Nanobody mutations against a bacterial AsnC family transcriptional regulator

A phenylalanine lay at the centre of the site on this AsnC family regulator, on a strand it shared with several arginines and next to a partly hydrophobic helix. Structures and effects on binding were all estimated computationally, with nothing measured at the bench.

Target sequence: MTSELDKLDRRILAIVQKDARRPAELIGADVGLSASAVQRRMARLREEGVITAEVALVDPRRAGRPLTMIVDVEVERERPELLASLKQWIATEPCIQEAWYVTGAGDYVLIVSARDVDDFEALMQRLVAENANVRRFQTRVALSTLKRGMLVPMDPLS

Starting nanobody sequence: QVQLQESGGGTVQPGGSLKLSCSAAPEAGLYITAMGWFRQAPGQEREFVAGILSFNSKTYYADSVKGRFTISRDNAMNAVYLQMNSVKAEDTAVYYCAADTSWDSRRFERGFDYWGQGTQVTVSS

Here is the predicted structure of the unmutated complex.
Amino acid sequence: MTSELDKLDRRILAIVQKDARRPAELIGADVGLSASAVQRRMARLREEGVITAEVALVDPRRAGRPLTMIVDVEVERERPELLASLKQWIATEPCIQEAWYVTGAGDYVLIVSARDVDDFEALMQRLVAENANVRRFQTRVALSTLKRGMLVPMDPLS
Amino acid sequence: QVQLQESGGGTVQPGGSLKLSCSAAPEAGLYITAMGWFRQAPGQEREFVAGILSFNSKTYYADSVKGRFTISRDNAMNAVYLQMNSVKAEDTAVYYCAADTSWDSRRFERGFDYWGQGTQVTVSS
């Protein structure tokens, strides 16, 4: 981030994270700014990369992907070129919804959105076949979605 | 946890055949990635016999049983089978079904996580 967020930036972000379609005039009324001041702040937040994307959130079950799998992946070697190759492979796989480099027992945690077990197994076969540095993976089936959110808490700023 | 139940053990003559079966009952939220068979003769360490992966059906065999034993799996039944042909006296052992919820490229070094209680196979002349 090239600049720190001020109090008004944080209040705007809190609003738009819940409803990105809220008109600038209404946001301004909520935070004490003109519509044009809100627009300028939003433009800056986008340009500086604080707002990384404005997208629709889709229910995976309603989209025909009711199966969520949590996959812990361990690699054989932590050489930079091998890690970069795996990261690129992960980035290009649309069934991998999230991927995290983690502390503890595994190296990566993948959140997989699949149509069914056959679809999931095809992804795991590609993981093993296309990534020789993968040493081990362990899978767990998500039995239900308790919370699935992207909100970043914006309060409080001193 | 995965509960495993073996069946099919018994006595067989040298050169004969026997089929072992194992059914798995994993707890909810567990995906079985591999199933296999190990054996242990009296006074010996438990040794790998055969294994099969769920996600690509790839099979693995100990050198001592290659060409004589065949492992297969019924994914719908969560079951694995060991067809033992051309049996020898040295095949006499307690055979254990095993299952794993992880996959490992070094398959046999880490062993499997879950084990059945075993079924006796006796090859008697």

Numbering ran sequentially along each chain, without an antibody scheme. In the starting model, binder G29 and W103 hydrogen-bonded backbone to backbone with target V141 and F137, while binder Y31 and F55 lay against the helix. Each round mutated the parent sequence, the best nanobody so far, and was judged against it.

Round 1 combined A28->I, Y31->H, S102->K and D104->E, and the variant was expected to be a much weaker binder. It could not be placed reliably on the target. Lysine may have been repelled by target R136, which S102 had hydrogen-bonded, but any of the mutations could have contributed.

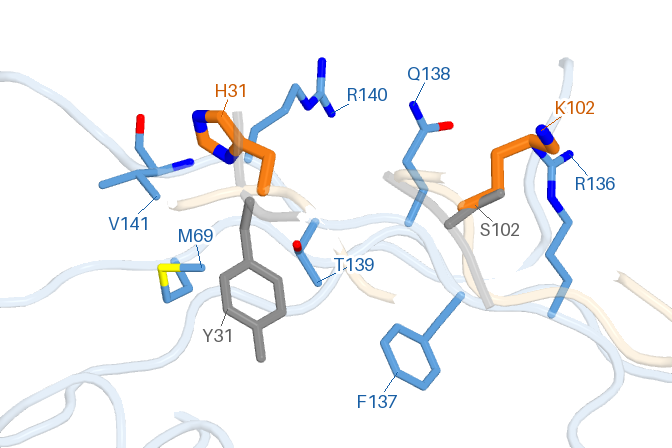
Y31->H and S102->K overlaid on the parent pose near target M69 and R136 to V141, with old side chains gray, new ones orange and target residues blue. Only one of the repeated predictions is pictured each time, with dashes for its possible hydrogen bonds; the text follows the consensus of the predictions, so the two can differ.

Round 2 made S102->V alone in CDR3, giving what was expected to be a stronger binder. Serine had hydrogen-bonded to target R136 and rested on Q138; valine gave up the bond and packed against both. Its branched, nonpolar side chain probably suited their aliphatic stems. Binder Y31 also shifted from target M69 to T139. This variant became the parent sequence.

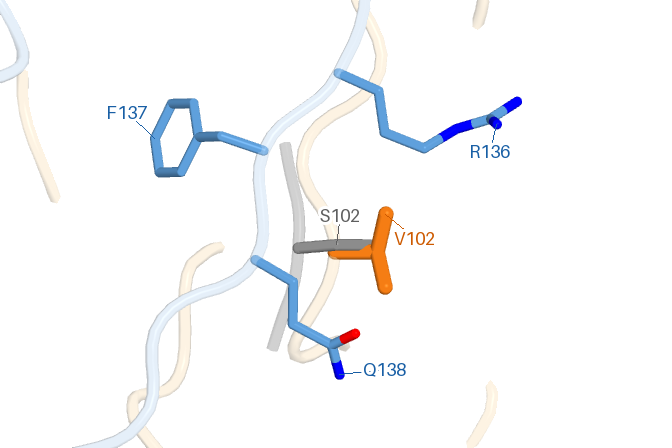
S102->V beside target R136, F137 and Q138.

With D104->R in round 3, a weaker binder was expected. In this parent's model, the aspartate formed a salt bridge with target R136. Arginine still packed there but set positive charge beside positive charge, the likely cause of the decline. V102 remained the only mutation kept.

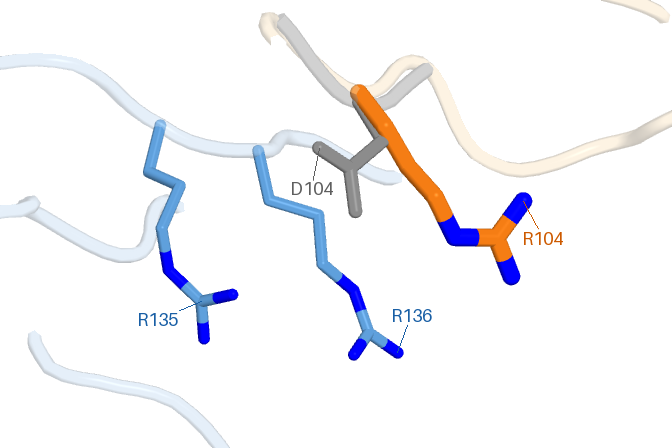
D104->R beside target R135 and R136.

Round 4 introduced Y31->F, D104->S and R106->Y, and a much weaker binder was expected. Without the hydroxyl, residue 31 lost its hydrogen bond to target E121 and moved toward M69, V117 and V141. The salt bridges from binder D104 to target R136 and binder R106 to target E76 both vanished, as did the backbone bond at binder G29. The losses could not be ranked, and the parent stayed.

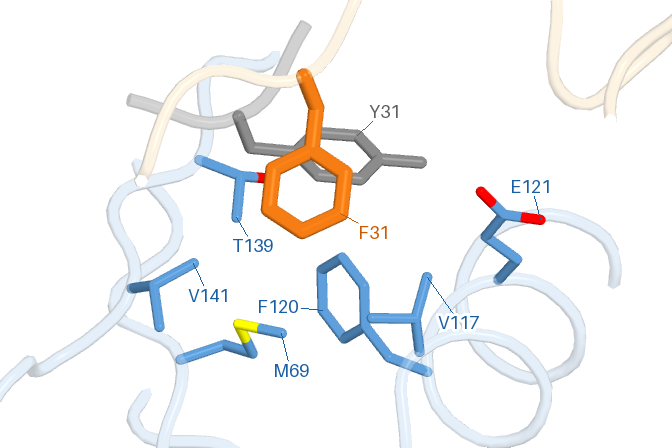
Y31->F among target M69, V117, F120, E121, T139 and V141.

A28->P, D100->S and F108->I, in round 5, produced an expected stronger binder. Proline lay on target L143 as alanine had, and positions 100 and 108 made no lasting target contact before or after. Binder R110 was no longer close to the like charge of target R136. The mutated side chains' contacts did not explain the gain, though altered loop shape might. All three entered the parent sequence.

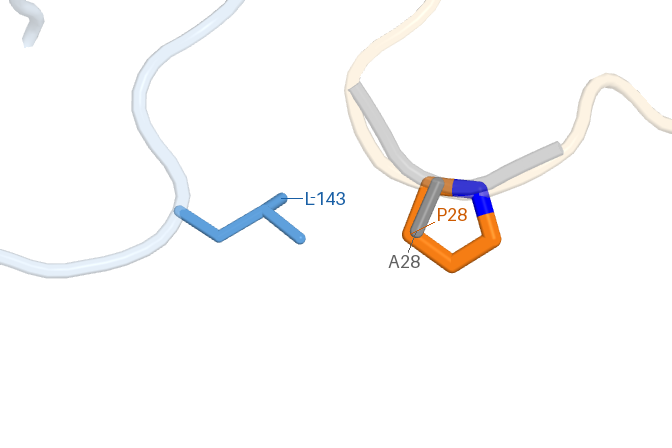
A28->P beside target L143.

Round 6 tried G29->P, Y31->F, S54->L and V102->G, which together were expected to make a much weaker binder. Proline, lacking an amide hydrogen, did not keep the backbone bond to target V141. F31 packed widely but lost the bond to target E121, and G102 gave up valine's packing on target R136 and Q138. Position 54 only grazed the target either way. New backbone bonds from binder T101 evidently did not compensate, and the set was dropped.

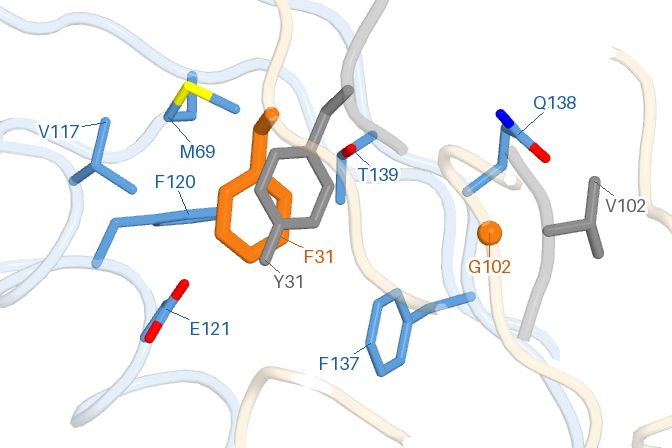
Y31->F and V102->G near target F120, E121, Q138 and T139.

The round 7 variant, with T33->V, F55->H and V102->Y, was expected to be a much weaker binder and was discarded. Its pose was uncertain. In the parent, T33 touched target F137, and F55 in CDR2 covered target E121, M124, Q125, V128 and F137. Histidine may have been too polar for that patch, or tyrosine too bulky at 102.

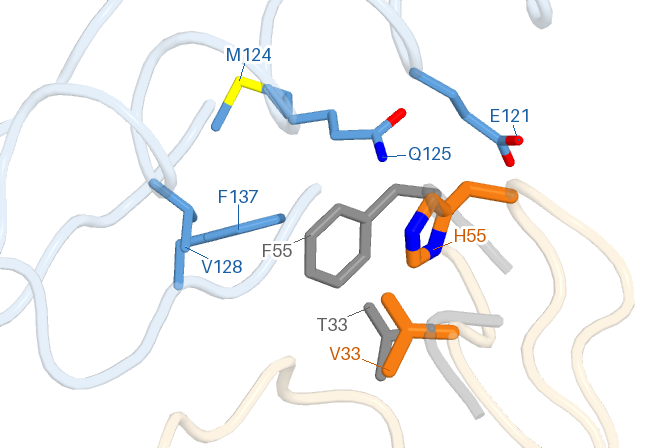
F55->H and T33->V near target E121, M124, Q125, V128 and F137.

In round 8, P28->F, T101->S, D104->W and S105->G gave an expected much weaker binder, with no dependable pose. Tryptophan could not replace the salt bridge D104 now made with target R135, and flexible glycine may have loosened the segment where S105 bonded to that arginine's backbone. None was kept.

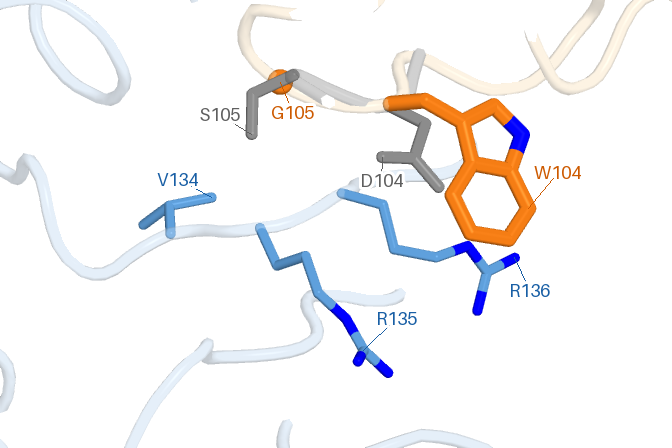
D104->W and S105->G near target V134, R135 and R136.

Round 9 brought together Y31->M, F55->E and D104->W; a much weaker binder was expected. The nanobody adopted a different pose, with M31 and E55 off the target and W104 taking up packing on target V128 and F137 and the backbone bond to F137. Removing both aromatic rings from the helix may have permitted the shift. The parent was unchanged.

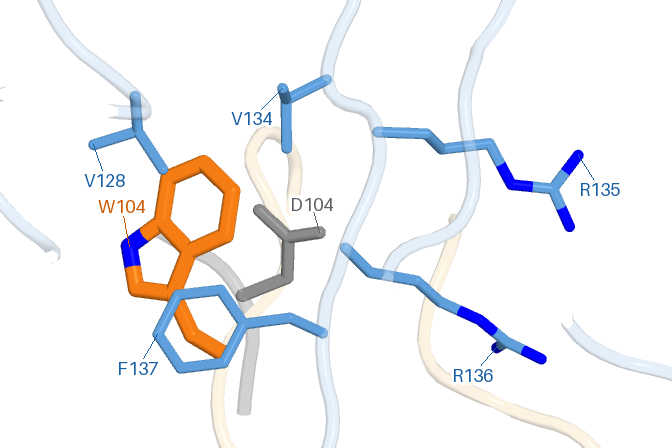
D104->W near target V128 and V134 to F137, with the parent overlaid on the new pose.

Round 10 changed CDR1 through G29->R, Y31->E and T33->S, and the result was expected to be a much weaker binder. R29 lost the backbone bond to target V141, E31 only brushed T139, and S33 eased off F137. Glutamate probably suited neither the ring of target F120 nor the charge of E121. Packing by binder P28, F55 and N56 also receded, and the variant was set aside.

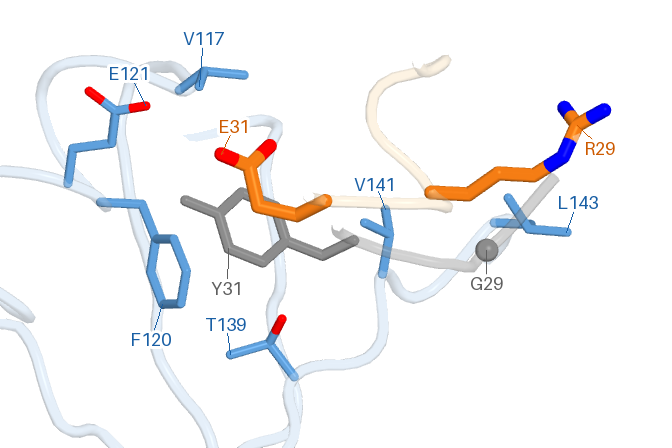
Y31->E and G29->R near target F120, E121, T139, V141 and L143.

For T33->W, T101->S and R106->Q in round 11, the expectation was a much weaker binder. W33 reached beyond target F137 to F120, M124 and T139, but binder Y31 lost F120 and F55 lost M124, suggesting that the indole displaced its neighbours. S101 preserved the bond to target Q138, while Q106 exchanged the E76 salt bridge for a hydrogen bond to R135. The parent stood.

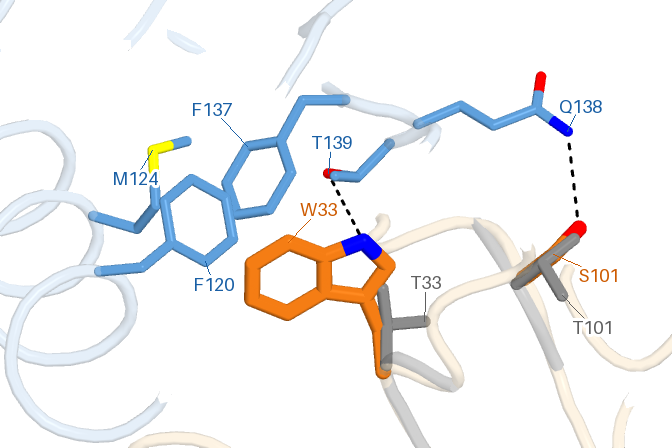
T33->W and T101->S near target F120, M124, F137, Q138 and T139.

Round 12 applied T33->A, T101->L, W103->F and E109->R, and the variant was expected to be a stronger binder. A33 let go of target F137, and L101 lost the hydrogen bond to Q138. F103 retained tryptophan's packing on target V128 and F137 and its backbone bond, while releasing V134, R135 and R136. Position 109 stayed clear of the target. These reduced contacts did not account for the gain, and the four mutations were carried into the parent sequence together.

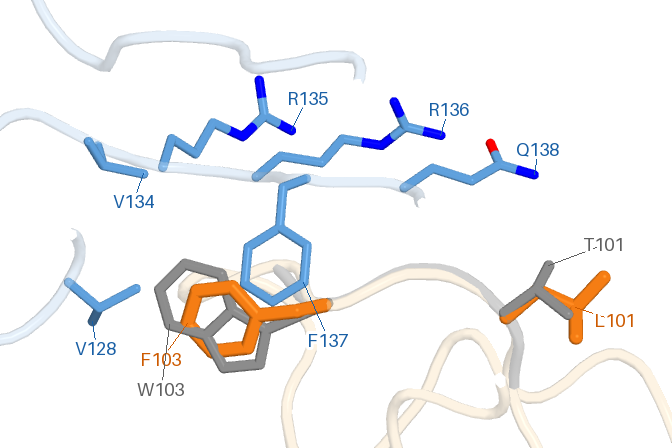
W103->F and T101->L near target V128 and V134 to Q138.

L101->T, F103->W and D104->S made up round 13 and were expected to yield a weaker binder. The two reversions restored the bond to target Q138 and tryptophan's broader packing, but serine lost the salt bridge to target R135. That loss was a plausible cause, although it was not separated from the reversions. The round 12 parent remained.

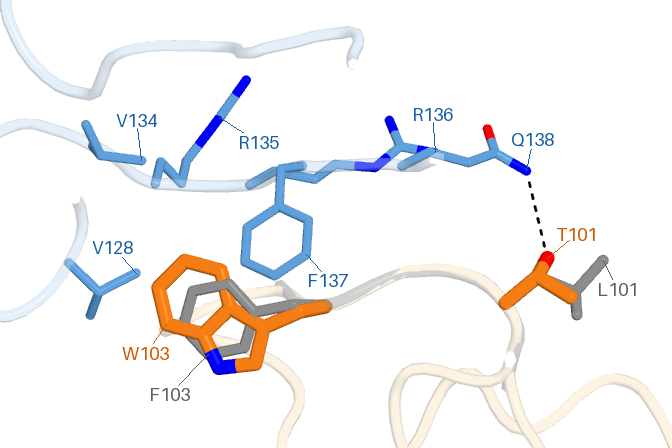
F103->W and L101->T near target V128 and V134 to Q138.

After Y31->N, F103->W and R106->Y in round 14, a much weaker binder was expected, and the model settled on no clear pose. Tryptophan had been accommodated at 103 before, so suspicion fell more on losing the Y31 ring against target F120 and the R106 charge opposite target E76. The mutations were not retained.

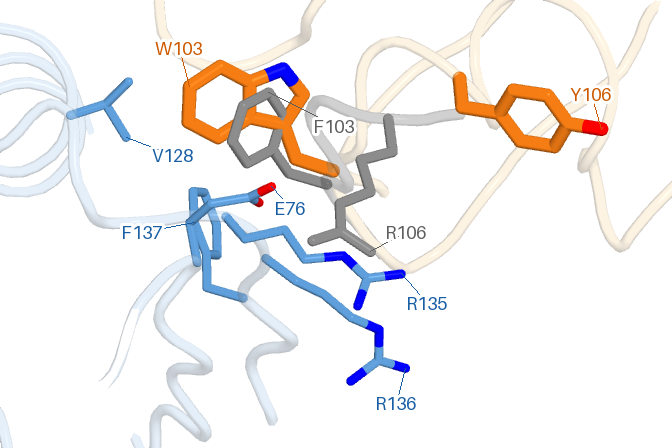
F103->W and R106->Y overlaid on the parent pose near target E76, V128, R135 and F137.

Round 15 tested P28->F, Y31->S and F55->R, a combination expected to be a much weaker binder. No trustworthy placement emerged. P28 had only skimmed target L143, whereas Y31 and F55 had supplied most of the packing on the helix, which a small serine and a charged arginine seemed unlikely to reproduce. The parent was kept.

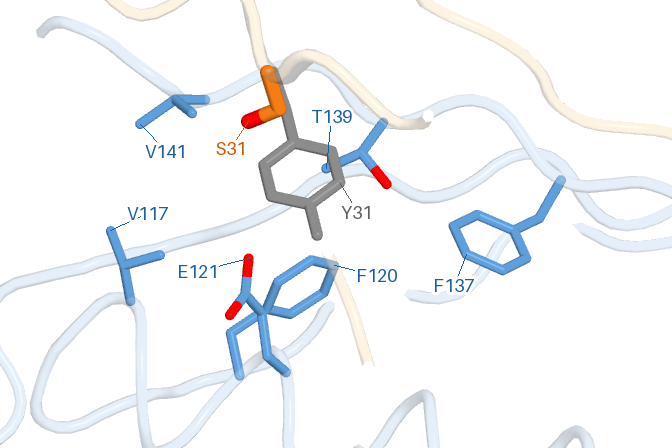
Y31->S overlaid on the parent pose near target F120, E121 and T139.

Round 16, with F55->R, S105->L and R106->D, led to an expected much weaker binder whose position was unresolved. Arginine would bring charge to target M124 and V128, and aspartate would face the like-charged target E76. Leucine might also have disturbed the bonds from residue 105 to the target R135 backbone. Nothing was carried forward.

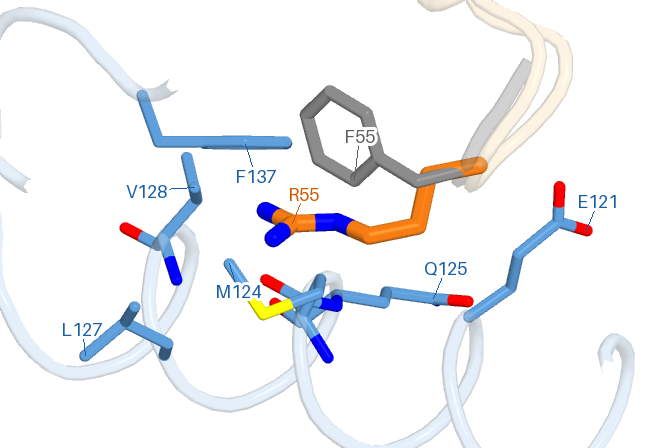
F55->R overlaid on the parent pose near target E121, M124, Q125, V128 and F137.

The single mutation F103->L in round 17 was expected to give a much weaker binder. Leucine kept the backbone bond and packing with target F137 but no longer reached V128. An aromatic ring, whether phenylalanine or tryptophan, appeared necessary to span strand and helix here. F103 stayed.

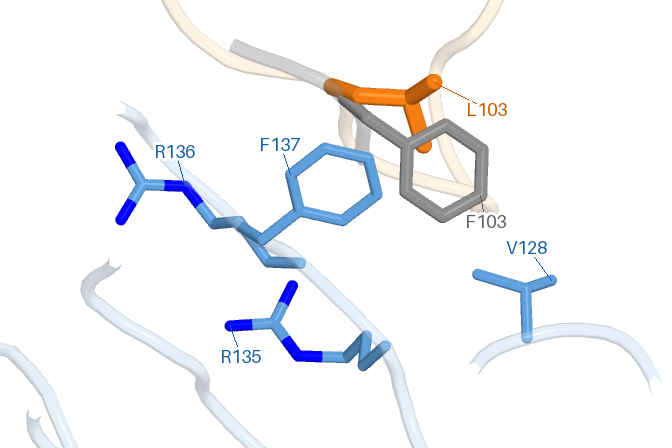
F103->L near target V128, R135, R136 and F137.

Round 18 combined P28->L, G29->R, S54->V and V102->S, and this was expected to be a much weaker binder. It lacked a credible pose. Serine undid the round 2 mutation, and arginine may have disrupted the backbone pairing of G29 with target V141. Positions 28 and 54 had been peripheral. The parent sequence was retained.

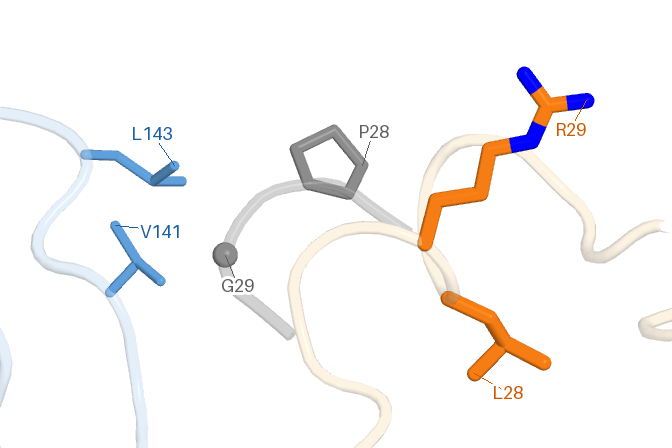
G29->R and P28->L overlaid on the parent pose near target V141 and L143.

The best design overall came from round 12 and carried A28->P, T33->A, D100->S, T101->L, S102->V, W103->F, F108->I and E109->R. Its interface was modelled with confidence, and it was expected to be a much stronger binder than the starting nanobody.

Final sequence: QVQLQESGGGTVQPGGSLKLSCSAAPEPGLYIAAMGWFRQAPGQEREFVAGILSFNSKTYYADSVKGRFTISRDNAMNAVYLQMNSVKAEDTAVYYCAASLVFDSRRIRRGFDYWGQGTQVTVSS

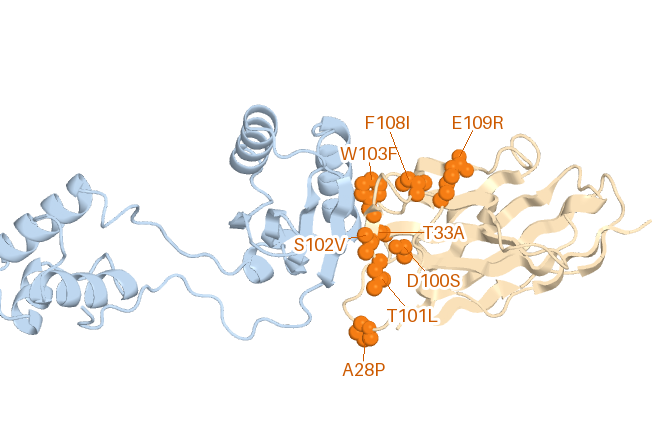
The final complex, with the target pale blue, the binder pale orange and side chains that differ from the start as orange spheres.

For this target, the predictions favored an aromatic ring at binder 103 bridging target V128 and F137, a compact nonpolar valine at 102 against target R136 and Q138, and aspartate at 104 facing target R135 or R136. Single mutations supported these preferences directly. Evidence from combined mutations also favored tyrosine at binder 31 for target F120 and E121, phenylalanine at 55 on the helix, and arginine at 106 for target E76, with G29 and S105 preserving backbone bonds to target V141 and R135. The predictions argued against leucine at 103 and positive charge at 104 and, less directly, against bulk at 33, replacing G29, or putting small or charged side chains in place of the rings at 31 and 55.